Target, a predicted nucleotidyltransferase from Sulfobacillus thermosulfidooxidans: MLHPVIVQHLDALRALCEQEQISQCVIFGSATRTDFRAGISDVDIIVTFEPDQVVTAFRLSRLAQTISQIVGHSVDLHTWSEIHPKIQSIIKRNGVTIFERRAG

Starting nanobody: QVKLQQSGGGLVQPGGSLRLSCAASESIRYILRMGWYRQAPGNQRELVATITYDGTLLYADSVKGRFTISRDNAKNTVYLQMNNLEPGDTAVYYCNLKQLDLGGRKYHYWGQGTQVTVSS

Folding the sequences together gives this model.
């Protein structure tokens, strides 16, 4: 289940993923549950970039700001590698993929 | 209850070095990132450095090349090596730890603060 705060902006988020060479974008945390509180909760997102892309902490910070402007909430942006494998497994089961580019 | 215990601050001359330490009172599972922030009188708390679970580093521009963040996972400790200190580095330094639990919930932990004073 994906909170309306995200659903309302899916087209813009997917366009941003295309623009930023993102191959996968997964929403998790309270925005995928019934306990999201508009104006209070942040939005937890995992992004994966295309393989040839350089991923820096600065790029992730700037991208988080852009997504936050789109959805109107604070965004906490992550990569899979920064998350413990056991937590990754839980997110893969319970998270909502909003953008995914098929591998060639 | 998990607590972050800081040590290593003090008074130092310009150009000097200090090493800050921050130890968790118990093992914290599934650490997302650890980091250091600082707050000078009259200013907002600002990021100094962070290190993620996979070891990715981020530094504030003002400290790049002078400060080094590192961690010892066996001791649940994060360090900040501060070299070539300047009077502008004078602040209370806070360590921060962000955790995800198995339910996907985020927890934030802050240390008590350590005063660093750089003056002649």
């Amino acid at each position: 289940m994906l909170h309306p705060v995200i659903v309302q902006h899916l087209d813009a988020l997917r366009a941003l993923c295309e623009q930023e060479q993102i191959s996968q974008c997964v929403i998790f945390g309270s925005a995928t549950r019934t306990d999201f509180r508009a104006g209070i909760s942040d939005v937890d997102i995992i992004v994966t970039f295309e393989p040839d892309q350089v991923v820096t902490a600065f790029r992730l910070s700037r991208l988080a700001q852009t997504i936050s402007q789109i959805v109107g909430h604070s965004v906490d942006l992550h990569t899979w590698s920064e998350i413990h494998p056991k937590i990754q497994s839980i997110i893969k089961r319970n998270g909502v993929t909003i953008f995914e580019r098929r591998a060639g | 209850q998990v607590k972050l215990q800081q040590s290593g601050g003090g008074l130092v001359q310009p150009g000097g070095s200090l090493r800050l330490s921050c130890a968790a009172s118990e093992s914290i599972r599934y650490i997302l990132r650890m980091g250091w922030y600082r707050q000078a009188p009259g200013n907002q708390r600002e990021l100094v450095a962070t290190i993620t679970y996979d070891g990715t580093l981020l530094y504030a521009d003002s400290v790049k090349g002078r400060f080094t963040i590192s961690r010892d996972n066996a001791k649940n400790t994060v360090y900040l090596q501060m070299n070539n200190l300047e009077p502008g580095d004078t602040a209370v330094y806070y360590c921060n730890l962000k955790q995800l639990d198995l339910g996907g919930r985020k927890y934030h932990y802050w240390g008590q603060g350590t005063q660093v004073t750089v003056s002649s």

Residues are numbered sequentially along each chain. The site had an acidic patch (D42, D44, D76), a stretch from H78 to P85 that included S81 and E82, and a greasy surface formed by F28, I87 and I90. The nanobody's CDR2 lay along S81–P85, while CDR1 and CDR3 offered basic side chains to the acids and hydrophobic ones to the greasy surface. All structures and outcomes here were computed, not measured.

## Design 1: I31L/G104K

In the binder, I31 grazed target E82, and G104 brushed target G29 and R33. The double swap ranked lower than the start. L31 remained marginal. K104 lay against target I90 and made a backbone hydrogen bond to target R33, but brought its positive charge near that arginine. Repulsion may have contributed, though the swaps were not separated.

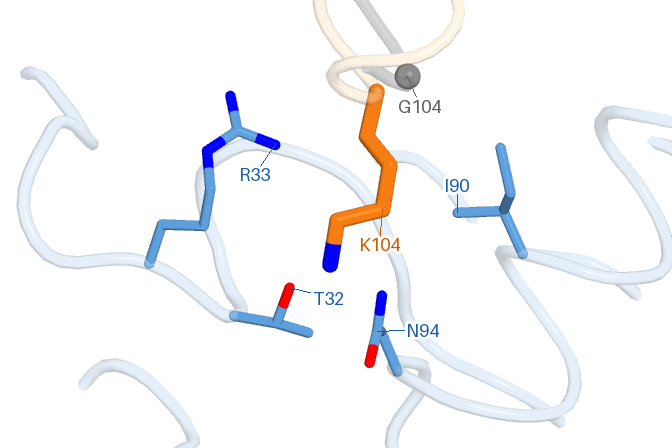
G104K near target R33 and I90, with the old side chain gray, the new one orange and target residues blue. Throughout, dashed lines are the polar contacts of just the one model drawn; the text counts only contacts that most of the models share.

## Design 2: Y53L

Y53 in CDR2 rested across target E82, I83, H84 and P85. With leucine there, predicted affinity was essentially unchanged. L53 kept only E82 and H84, suggesting that the ring's wider coverage added little. The start remained the incumbent.

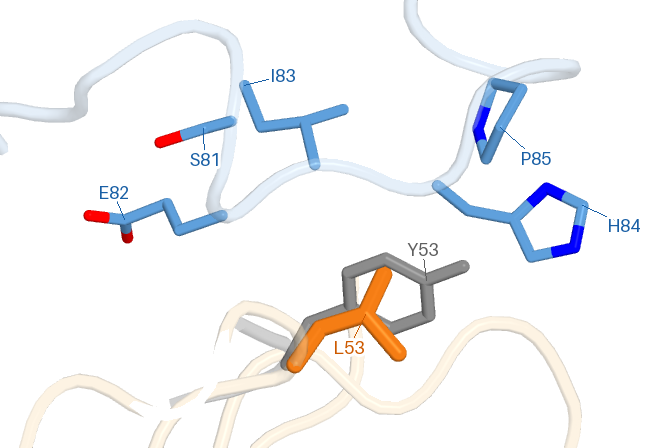
Y53L beside target residues S81 to P85.

## Design 3: K106S

K106 in CDR3 formed salt bridges with target D42, D44 and D76. The serine design ranked level with the incumbent and was not kept. S106 hydrogen-bonded to D44, while binder K98 picked up D42 and D44 and binder L32 gained target I87. The neighboring lysine probably covered for the missing charge.

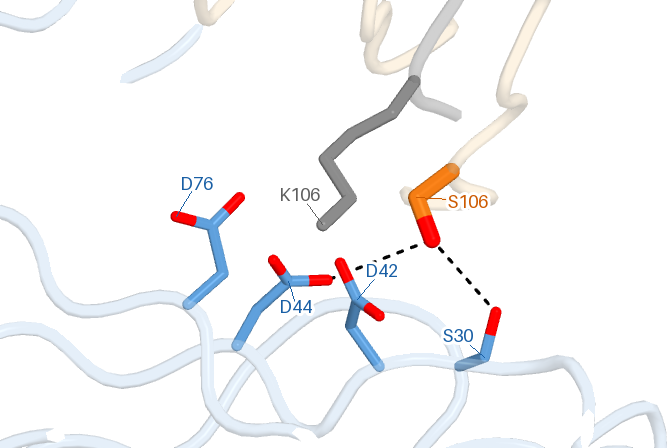
K106S at target D42, D44 and D76.

## Design 4: T52P

T52 in CDR2 sat against target E82. Proline came out behind in the prediction. It kept that contact, and binder Y53 even gained a main-chain hydrogen bond with E82, so the contacts do not explain the drop. Losing the hydroxyl or constraining the loop could have mattered.

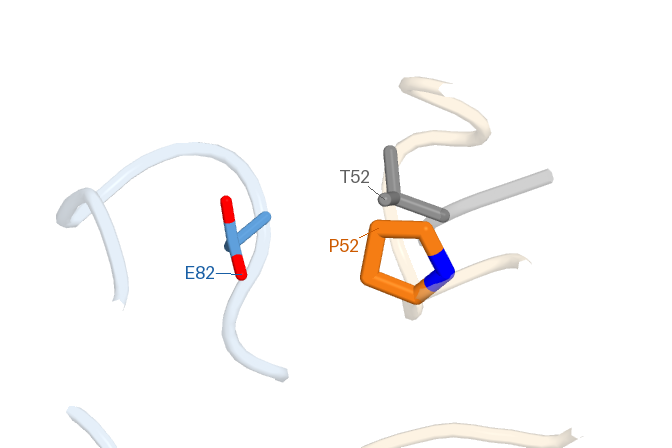
T52P next to target E82.

## Design 5: Y53R/T56G

Both swaps fell in CDR2, where Y53 covered target E82 to P85 and T56 had no lasting contact. The pair ranked higher and became the incumbent. R53 lay along E82, I83 and H84 and hydrogen-bonded to the backbone of target S81, while G56 stayed clear of the target. That bond is a plausible benefit, but glycine may also have eased the loop's conformation.

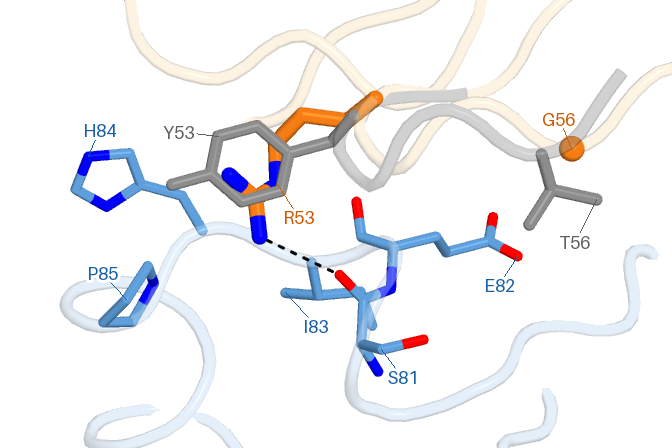
Y53R/T56G with target residues S81 to P85.

## Design 6: R53F

This swap replaced the arginine that bonded to the target S81 backbone and lay along E82 to H84. Predicted affinity decreased. F53 touched E82, H84 and P85 but had no side-chain donor for S81. Here a long, polar, positive side chain apparently suited the surface better than a plain ring, and R53 stayed.

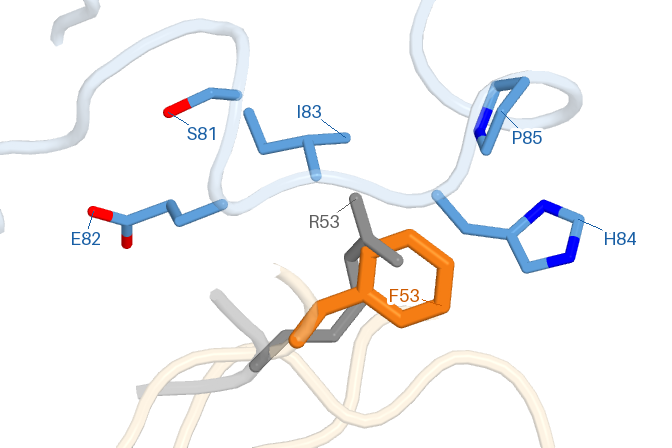
R53F against target residues S81 to P85.

## Design 7: Y30E/L32F

In CDR1, Y30 leaned on target H84, K86 and I87, and L32 on target H78. The design was far inferior by the score. It could not be placed reliably on the target, so no new contacts can be read. Burying a charge at 30 or crowding at 32 are both possible causes.

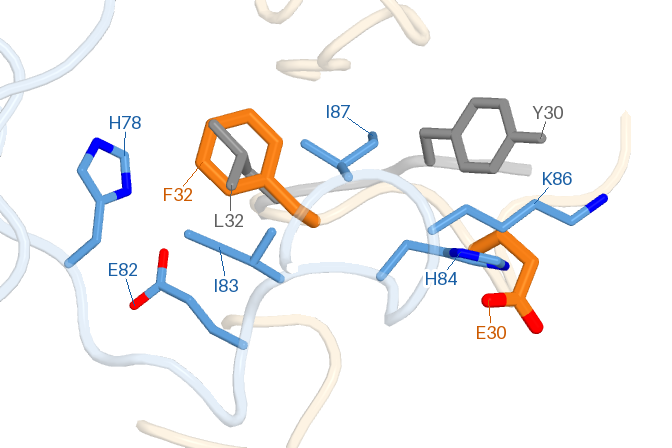
Y30E/L32F with target H78, H84, K86 and I87.

## Design 8: R29I/R53W

Binder R29 sat near the similarly charged target K86, and R53 bonded to the target S81 backbone. The predicted effect was strongly negative. I29 removed the like-charge pairing and only grazed target H84. W53 covered target E82 to P85 and made a main-chain hydrogen bond with E82, but lost S81. That loss echoes phenylalanine, although R29I may share the blame.

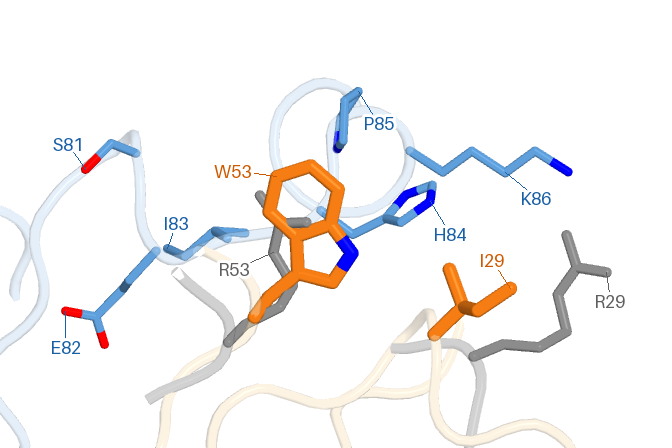
R29I/R53W along target residues S81 to K86.

## Design 9: G56R

G56 in CDR2 had no steady partner on the target. Arginine came out ahead in the prediction and was carried forward. It reached target A57 and L60, hydrogen-bonded to T79 and formed a salt bridge with E82. Its long aliphatic stem and charged tip probably suited a spot where nonpolar surface adjoined an acid.

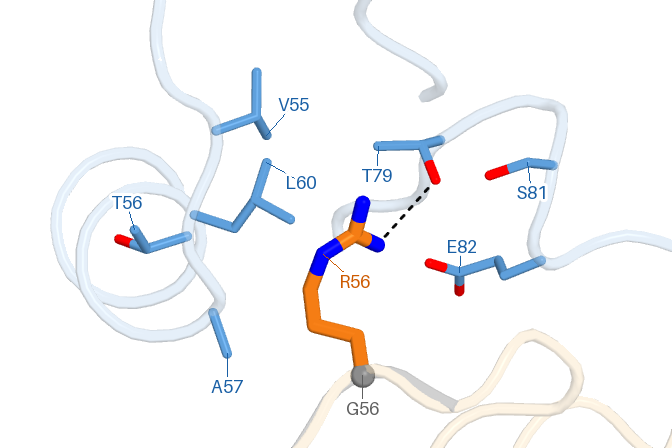
G56R among target A57, L60, T79 and E82.

## Design 10: D54G

D54 in CDR2 hydrogen-bonded to target S81 and nestled against S81 and E82. Predicted affinity decreased sharply with glycine. G54 scarcely reached E82, and other links went too: binder R33 to E82, R53 to the S81 backbone, and R56 to target T79. New contacts from binder Y30, T52 and R56 did not compensate. The aspartate seems to have organized its neighbors.

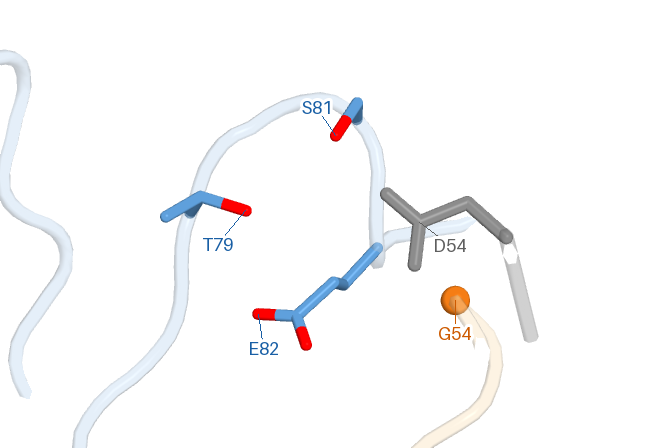
D54G near target T79, S81 and E82.

## Design 11: L102H

L102 in CDR3 rested on target I90. Histidine was neither superior nor inferior by the score, and leucine stayed. H102 only skimmed target I87 and I90, which suggests that close packing at this position contributed little.

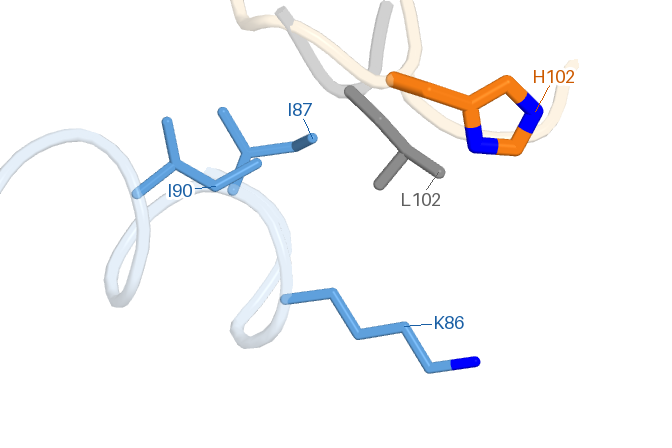
L102H beside target K86, I87 and I90.

## Design 12: Y30L/R33Y

In the incumbent's CDR1, Y30 touched target H84 and I87, and R33 formed salt bridges with target D76 and E82. The pair ranked much lower. L30 held only H84, and Y33 made just glancing contact with D76. Both lost packing and lost charge pairing are credible reasons, and this design cannot apportion them.

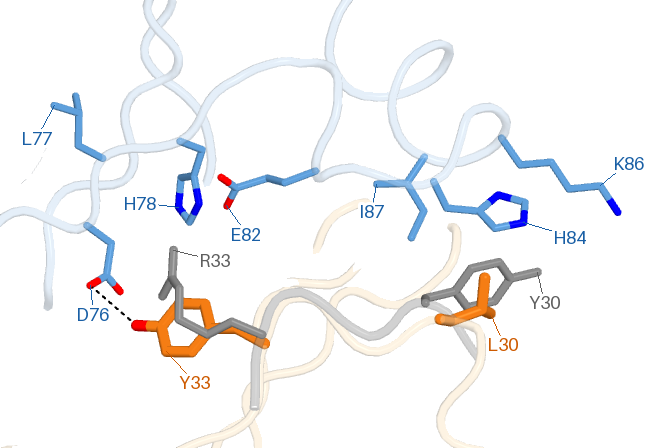
Y30L/R33Y with target D76, E82, H84 and I87.

## Design 13: T52V

Binder T52, still against target E82, became the similarly shaped valine. It came out far behind in the prediction. V52 kept E82, but binder R56 lost target A57 and L60, and binder K98 lost target D76, while binder Y30 and R33 gained contacts. Valine and proline both lack the hydroxyl, so that group may help set the loop or suit the neighboring acid.

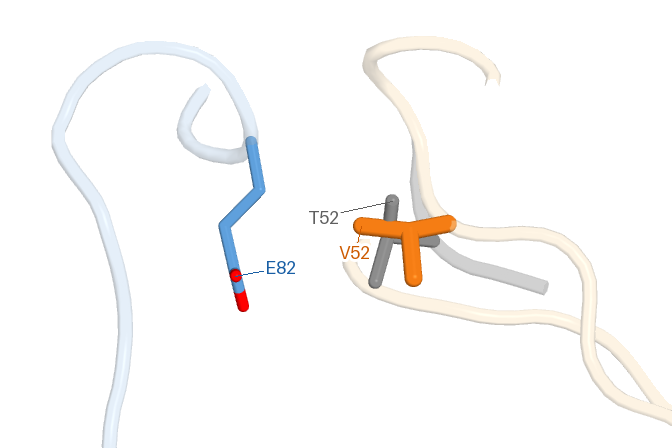
T52V next to target E82.

## Design 14: L58N/H108T

L58 in CDR2 touched target A57, whereas H108 in CDR3 had no persistent contact. The predicted effect was positive, and both swaps entered the incumbent. N58 still touched A57, and T108 stayed out of contact. Elsewhere, binder R53 and D54 gained hydrogen bonds to the target E82 backbone, Y30 gained target K86, and K98 lost target D76. CDR2 may have seated better, but neither swap can be credited alone.

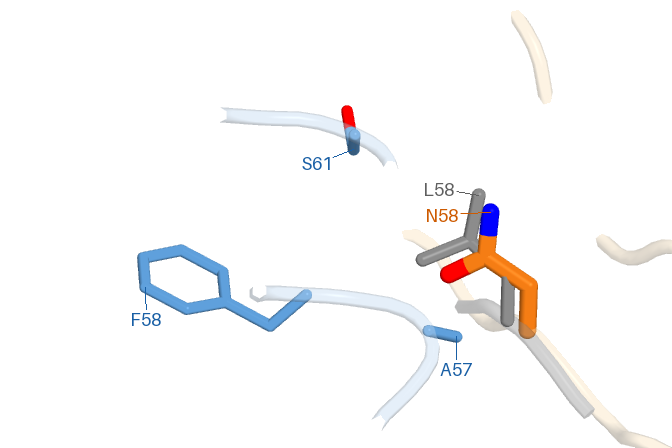
L58N near target A57, F58 and S61.

## Design 15: D54S

Binder D54 now hydrogen-bonded to both target S81 and the E82 backbone. Serine was markedly inferior by the score. S54 merely rested on E82, while binder R53 lost its bond to the E82 backbone and R56 its bond to target T79. As with glycine, the disruption spread, implying that a small hydroxyl could not stand in for the carboxylate.

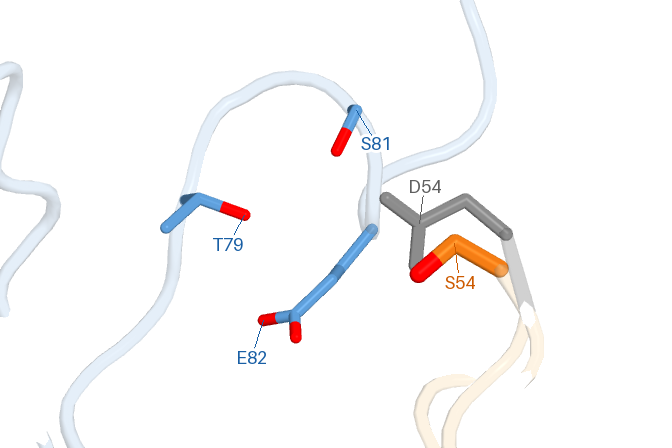
D54S near target T79, S81 and E82.

## Design 16: G104L

G104 in CDR3 lightly brushed target F28, G29 and R33. Predicted affinity increased with leucine, giving a new incumbent. L104 settled against target F28, I90 and I91 and made a backbone hydrogen bond to target R33, although binder L32 and R33 lost their contacts with E82. Lysine had made that backbone bond too, so the likelier advantage was filling the greasy surface without adding charge.

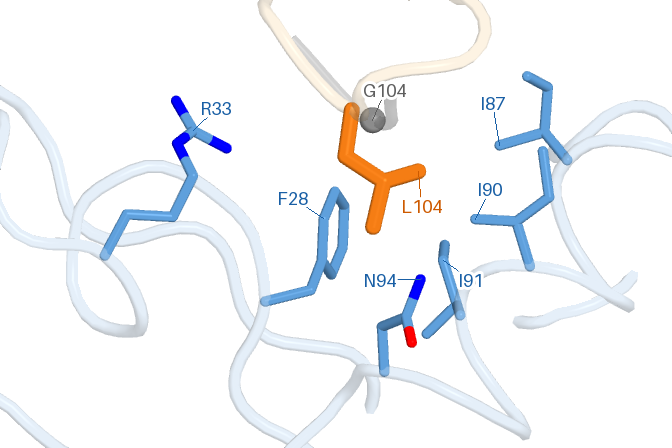
G104L among target F28, R33, I90 and I91.

## Design 17: L57I

Binder L57 in CDR2 had only a slight contact with target A57. The isoleucine design ranked about the same and was not adopted. I57 was equally peripheral, so its different branching probably had little to act on.

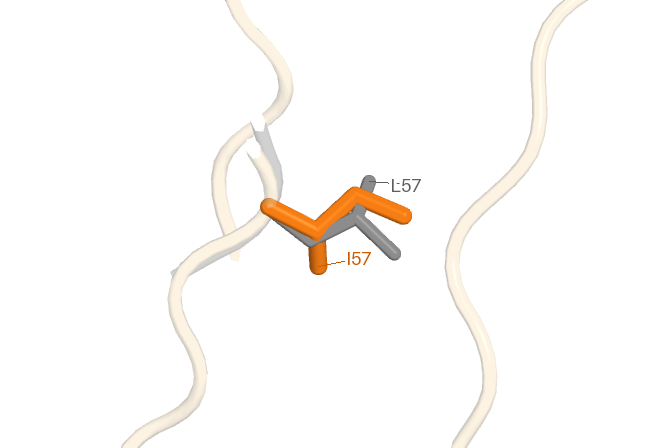
L57I, with no target residue close enough to be drawn.

## What the predictions favor

Design 16 was the best overall. It carried Y53R/T56R/L58N/G104L/H108T, ranked far higher than the start, and had a confidently modelled interface.

Final nanobody: QVKLQQSGGGLVQPGGSLRLSCAASESIRYILRMGWYRQAPGNQRELVATITRDGRLNYADSVKGRFTISRDNAKNTVYLQMNNLEPGDTAVYYCNLKQLDLGLRKYTYWGQGTQVTVSS

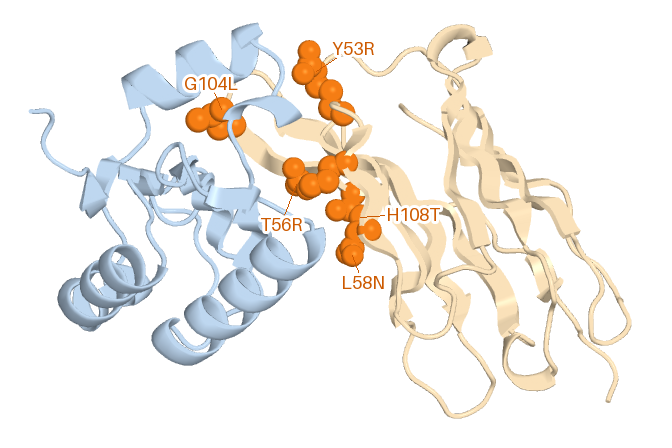
The final complex, with the target pale blue, the binder pale orange and side chains that differ from the start as orange spheres.

The predictions favor a polar CDR2 fitted around target T79, S81 and E82: threonine at 52, aspartate at 54 to accept hydrogen bonds, and arginines at 53 and 56 for reach and hydrogen bonding, with R56 also pairing with E82. In CDR3 they favor leucine at 104 against target F28, I90 and I91, beside the untested L100 on F28 and I87.

The acidic patch was consistently met by basic side chains, finally binder R33 and K106, though K106 was dispensable when K98 could cover. Binder Y30, L32 and R33 are worth keeping, and N58 and T108 worth carrying together, with the caveat that these positions changed only in pairs. Positions 57 and 102 tolerated the swaps tried.

The predictions argue against removing the hydroxyl at 52, shrinking D54, trading R53 for an aromatic ring and, less certainly, putting a positive charge at 104 beside the target's R33.